# Reshaping a nanobody against a bacterial dehydratase

The target is a putative pterin-4-alpha-carbinolamine dehydratase from bacteria.

Target sequence: MTTLAEHTCEPCSSNAQPMSKDEAQEQLKSLSQWQIVEHDGIMKLSRSFTFSDFASALAFTQRVGDVAEQAGHHPVITTEWGKTTVTWWSHAIKGLHRNDFILAARTDEVVE

Starting nanobody, numbered sequentially along the chain: QVQLVETGGGLVQPGGSLRLSCTASGFTDEIRYMRWVRQAPGKGLEWLSGIHIVVGLITYADSVKGRFTISRDNAKNTLYLQMNSLQPDDTAVYFCAARTVRFDEDGNIVYRIYYWGQGTQVTVSS

Backbone model:
Amino acid sequence: MTTLAEHTCEPCSSNAQPMSKDEAQEQLKSLSQWQIVEHDGIMKLSRSFTFSDFASALAFTQRVGDVAEQAGHHPVITTEWGKTTVTWWSHAIKGLHRNDFILAARTDEVVE
Amino acid sequence: QVQLVETGGGLVQPGGSLRLSCTASGFTDEIRYMRWVRQAPGKGLEWLSGIHIVVGLITYADSVKGRFTISRDNAKNTLYLQMNSLQPDDTAVYFCAARTVRFDEDGNIVYRIYYWGQGTQVTVSS
Repeated sequence: MTTLAEHTCEPCSSNAQPMSKDEAQEQLKSLSQWQIVEHDGIMKLSRSFTFSDFASALAFTQRVGDVAEQAGHHPVITTEWGKTTVTWWSHAIKGLHRNDFILAARTDEVVE
Repeated sequence: QVQLVETGGGLVQPGGSLRLSCTASGFTDEIRYMRWVRQAPGKGLEWLSGIHIVVGLITYADSVKGRFTISRDNAKNTLYLQMNSLQPDDTAVYFCAARTVRFDEDGNIVYRIYYWGQGTQVTVSS
């Protein structure tokens, strides 16, 4: 059985339709620590991660950055003392694509 | 359950090389992260390197970057640590460790389980 993190990201053309809220909520069932947020009319997938200090939060940020580079798709990452927040969405379609959920699952894989 | 067994430790001259092996057995398909950690005499545990298996990400501590290389043979369920340019302060017990995860019915990670080998001694001395 293949976990979500093991799925292959697909090309996301600018003509792809963003996921509906219902589709995104269904997919969110396998990512229960993530939440769907909306900024400027754009649905995004976000999670905050807690650490003991800034150095640990920054090290995690680097690992997420490496995951993003491997996939050719990039999140917003906010790093502060003891906390890193990762937010995935697809800029080209101004919303959520299945790839964003795959990358969220891969983000969870690099939590230490 | 996962069992980890390290081999390949021993006595080596300064500047020498050793290759450590860690063979995993049991429910090895559930392993998501493997790492090498060492403990020098009178010191705490020092993380050296790790592999995040699903994403293929390899990381190193600054203290060993460029001298040590981590790798994994999936077919043999074996993690390796190639150690080059060894110096006396590399003397330590070297441990292999692994992390598995448990999933609920929806595929969420509900908790993580950590396993350790018993360690292998590396001594670097003239």

All structures and binding outcomes here are computational predictions, and none has been measured.

## 1. What does D106N/Y114V do to the starting nanobody?

Predicted binding is essentially unchanged, so the start remains the running best. Both CDR3 positions are peripheral: residue 106 only grazes the target's K29 and S30 before and after, while Y114V gives up a faint contact with target E112.

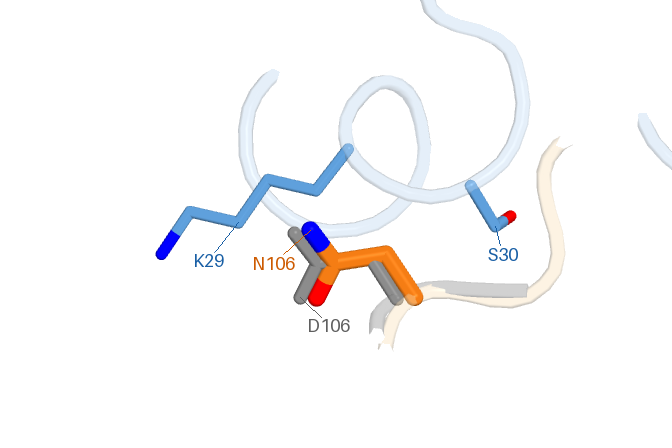
D106N near target K29 and S30, with the old side chain gray, the new one orange and target residues blue. Throughout, dashed lines are the polar contacts of just the one model drawn; the discussion ignores those that don't recur across predictions.

## 2. How does L57W/N108A fare?

This mutant is far less likely to bind, by the model, and has no reliable placement on the target. In the running best, CDR2's L57 rests against target R63 and D66, while CDR3's N108 hydrogen-bonds to the target backbone at K29, L31 and S32. Alanine's side chain cannot make those bonds, and tryptophan may be too bulky, so either could be responsible.

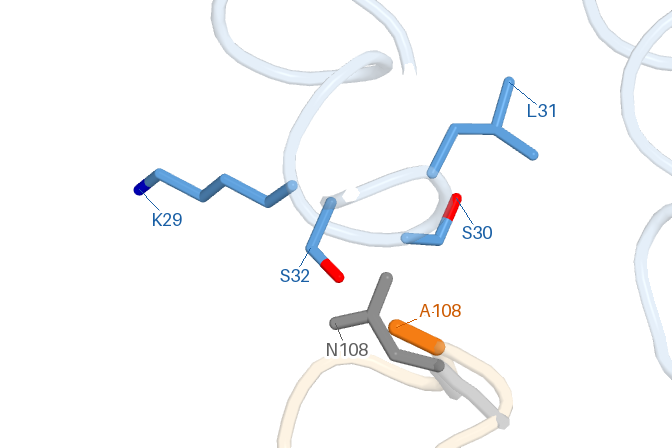
N108A with target K29, S30, L31 and S32.

## 3. What happens with H52D/Y114F?

The calculation strongly disfavors the pair and settles on no convincing complex. CDR2's H52 had contacted target R63, V110 and E112 and hydrogen-bonded to the backbone of E109. Since binder position 114 is peripheral, trading the histidine ring for a short, charged side chain is the likelier cause.

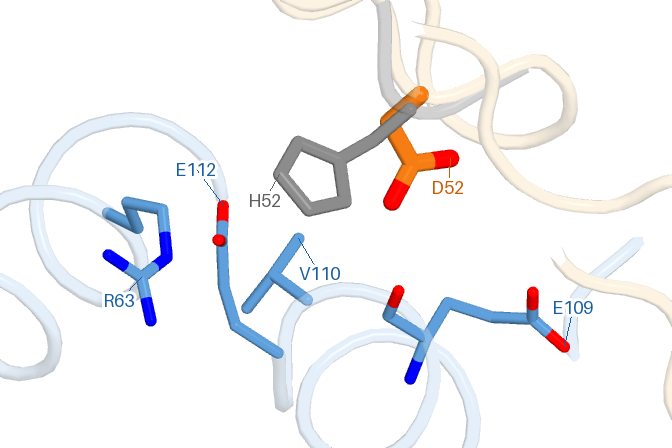
H52D, overlaid on the earlier design's pose, with target R63, E109, V110 and E112.

## 4. Does G56N/D106Y change anything?

Predicted binding is stronger, and this mutant becomes the running best. In CDR2, N56 makes a backbone hydrogen bond to target Q70, which glycine only brushed. In CDR3, Y106 lies against target K29, whose long hydrocarbon stem can suit an aromatic ring. Either new contact, or both, may account for the gain.

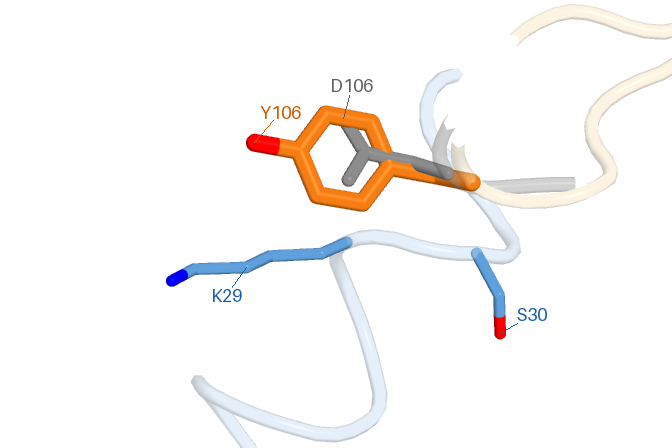
D106Y beside target K29 and S30.

## 5. What is the effect of F103L/I109T?

The predicted effect is positive, and both CDR3 mutations are carried forward. L103 keeps little of phenylalanine's contact with target T3, and T109 loses isoleucine's glancing contacts with target Q33 and E109. Elsewhere, the binder's Y106 gains a backbone hydrogen bond to target S30, while its R32 loses a bond to T3. These mixed changes do not clearly explain the result.

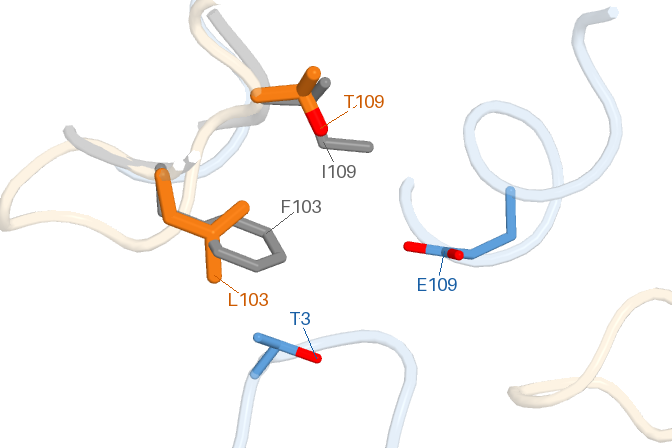
F103L/I109T with target T3 and E109.

## 6. Where does L103W/Y106K lead?

It is predicted to bind far worse than the running best. W103 only skims target E109, and K106 loses tyrosine's packing against target K29 and its bond to S30. The binder's N108 also loses its bonds to the K29 and L31 backbone. A lysine beside another lysine, or the bulk of tryptophan, may unsettle this stretch of CDR3.

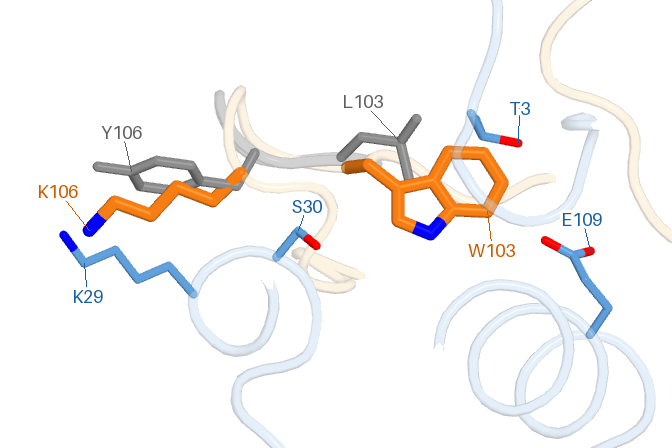
L103W/Y106K with target T3, K29, S30 and E109.

## 7. What comes of R32Y/R99T?

Predicted binding is much weaker, with no dependable bound arrangement. CDR1's R32 had formed a salt bridge with target E109, and CDR3's R99 had bonded to the backbone of target V111. Removing two positive charges probably suits the target's acidic C-terminal end poorly.

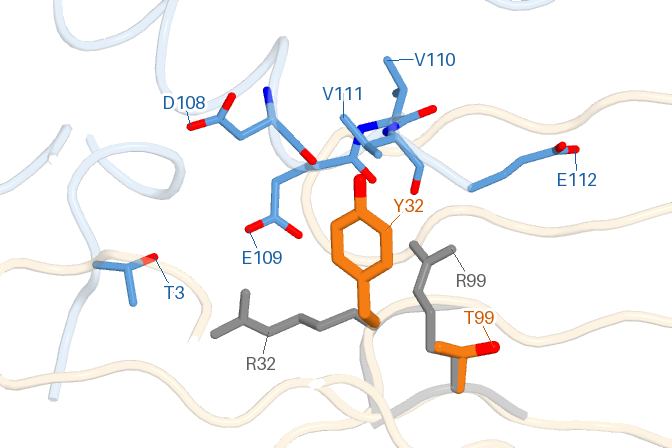
R32Y/R99T, superimposed on the earlier design's pose, with target T3 and D108 through E112.

## 8. How about R32Y/Y106N?

This pair is heavily disfavored by the calculation, and its position on the target is uncertain. The binder keeps R99 this time, but still gives up the charge that paired with target E109, along with the ring that covered target K29. Both losses may contribute.

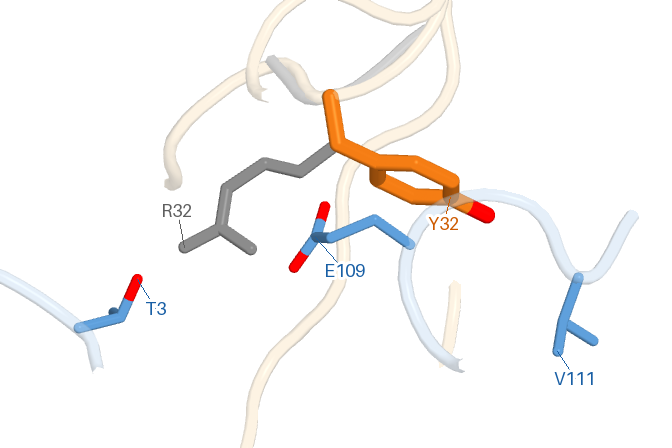
R32Y, placed on the earlier design's pose, with target T3, E109 and V111.

## 9. What does H52N/R99M do?

The predicted effect is strongly negative, and no trustworthy complex emerges. Asparagine offers less surface than H52 had against target R63 and V110, and methionine cannot reproduce the side-chain hydrogen bonding of R99, which reached the backbone of target V111. Their effects cannot be separated here.

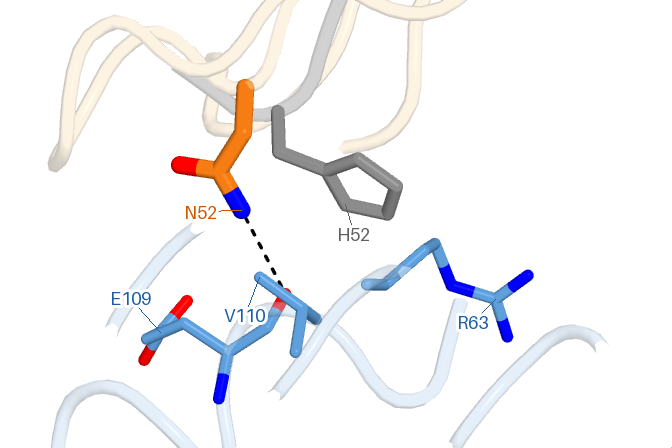
H52N with target R63, E109 and V110.

## 10. How does R32H/Y106E compare?

It is less likely to bind, by the model, so the running best stands. H32 touches target T3 and hydrogen-bonds to E109, but the salt bridge is gone. E106 no longer lies against target K29, and the binder's N108 loses two bonds to the target backbone. Binder E30 also ends up near target E6, where like charges may repel.

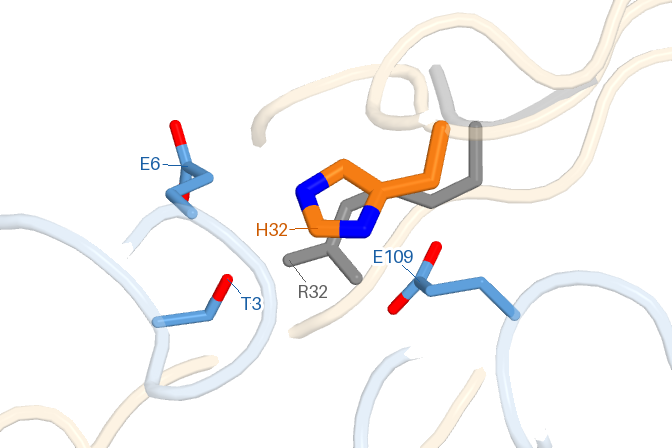
R32H with target T3, E6 and E109.

## 11. What does H52Y do on its own?

Predicted binding is far stronger, making this the new running best. Tyrosine keeps histidine's packing against target R63 and V110, and exchanges the hydrogen bond to the E109 backbone for one to R63. The binder's R99 also gains a salt bridge with target E112.

The gain belongs to this single mutation. A longer ring with a polar tip plausibly fills the site better, which also fits the poor predictions for the pairs carrying the smaller aspartate or asparagine here.

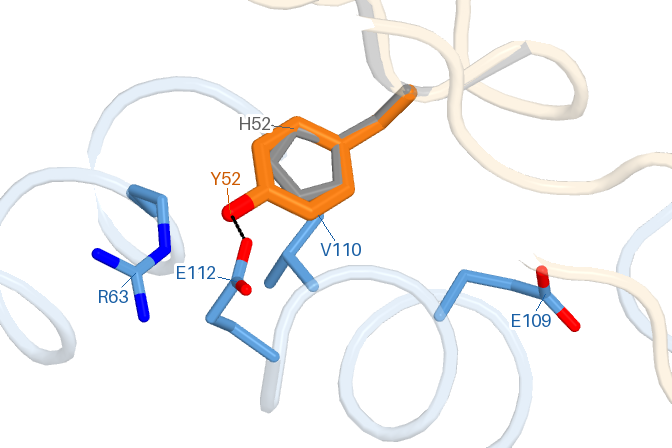
H52Y among target R63, E109, V110 and E112.

## 12. What follows from R32Q/Y106L?

The mutant is predicted to bind much worse and is set aside. Q32 reduces the salt bridge with target E109 to a hydrogen bond, and binder V54 loses contact with that glutamate. L106 only grazes target K29 and S30, suggesting that a hydrophobic side chain alone may not stand in for tyrosine.

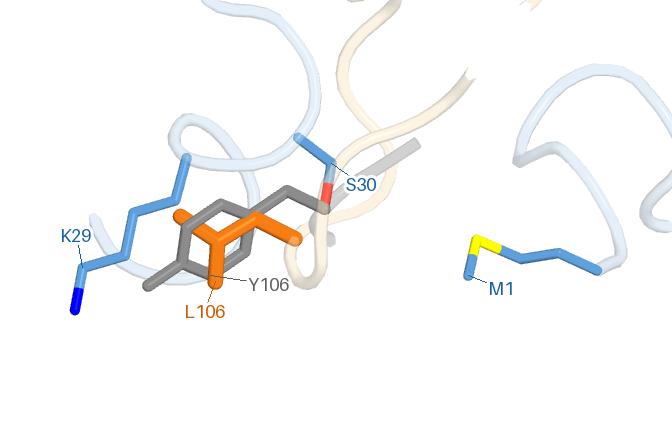
Y106L near target M1, K29 and S30.

## 13. Does N108S make a difference?

Yes, predicted binding is weaker, and N108 stays. Serine still touches target S30 and bonds to S32, but loses the bonds to the K29 and L31 backbone. Binder Y106 also loses its bond to S30. Asparagine's longer amide can both donate and accept hydrogen bonds, and seems to span backbone groups that one hydroxyl cannot.

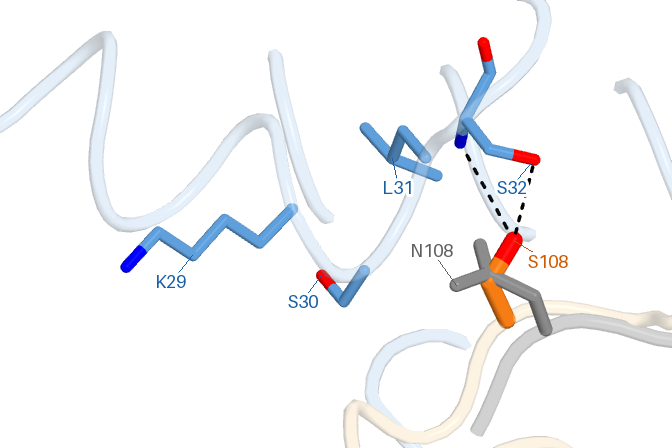
N108S alongside target K29, S30, L31 and S32.

## 14. How does R35K/V54A turn out?

The calculation disfavors it relative to the running best. Binder position 35 has no lasting target contact with either side chain. In CDR2, V54 fits against target A5, E6 and E109, whereas alanine reaches only E109, and neighboring V55 loses target V67. Reduced packing is the likelier explanation, though R35K could act indirectly.

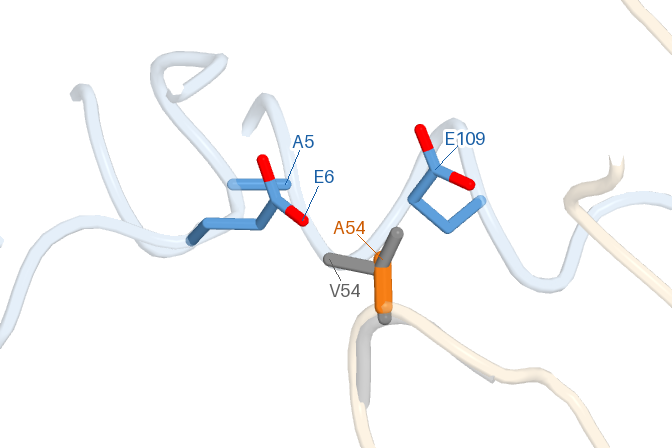
V54A with target A5, E6 and E109.

## 15. What happens with R32K alone?

The predicted effect is negative, so arginine is retained. Lysine still forms the salt bridge with target E109, leaving no obvious explanation in the contacts. Arginine's longer reach and broad, flat charged group may offer better geometry than lysine's single amine.

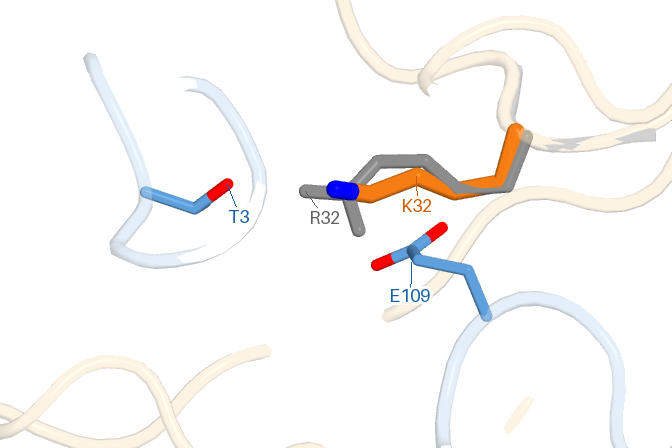
R32K beside target T3 and E109.

## 16. What does V55L change?

It is predicted to bind worse, and valine stays. Leucine preserves the backbone hydrogen bond to target Q70 and the contact with target R106, but touches E109 in place of V67. The binder's L57 and T59 both lose contact with target R63. The longer side chain may shift CDR2, at a cost that new hydrogen bonds from binder R99 do not repay.

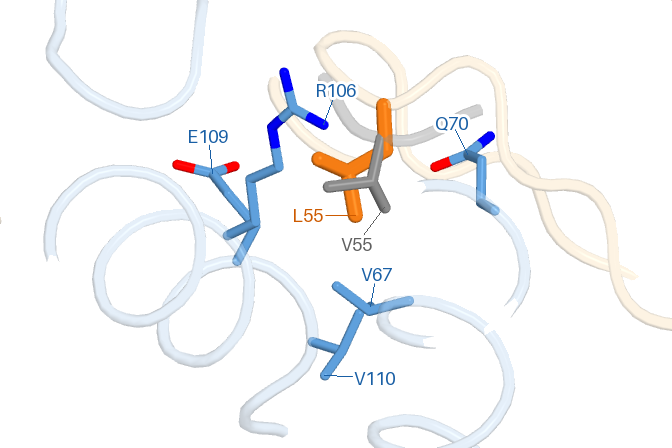
V55L with target V67, Q70, R106, E109 and V110.

## What does this target want from a binder?

The overall best design is mutant 11, which carries H52Y/G56N/F103L/D106Y/I109T. It is predicted to bind far better than the start, with a confidently modelled interface.

Its sequence: QVQLVETGGGLVQPGGSLRLSCTASGFTDEIRYMRWVRQAPGKGLEWLSGIYIVVNLITYADSVKGRFTISRDNAKNTLYLQMNSLQPDDTAVYFCAARTVRLDEYGNTVYRIYYWGQGTQVTVSS

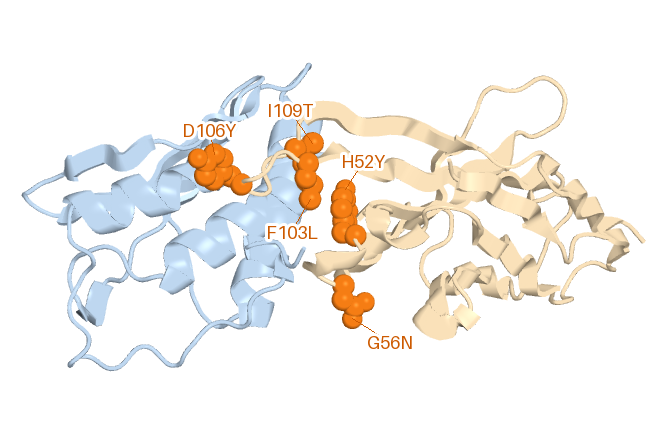
The final complex, with the target pale blue, the binder pale orange and side chains that differ from the start as orange spheres.

In CDR2, the predictions most clearly favor tyrosine at 52, which lies against target R63 and V110 and hydrogen-bonds to R63. They also favor compact valines at 54 and 55, fitted against the target's helices. Binder N56 adds a backbone bond to target Q70, while L57 and T59 help cover R63.

Facing the target's acidic end, the favored design has arginines at 32 and 99, paired with E109 and E112. Even lysine falls short at 32, while 99 is only ever changed alongside another position. At target K29 through S32, the predictions favor asparagine at binder position 108 for its bonds to the backbone. They also support tyrosine at 106, though that evidence, like the evidence for N56, L103 and T109, comes from paired mutations.

The calculations argue against shortening binder residue 108, lengthening 55 or replacing R32. With less certainty about the individual causes, they also disfavor small polar residues at 52, alanine at 54, neutral residues at 99, tryptophan at 57 or 103, and loss of the ring at 106.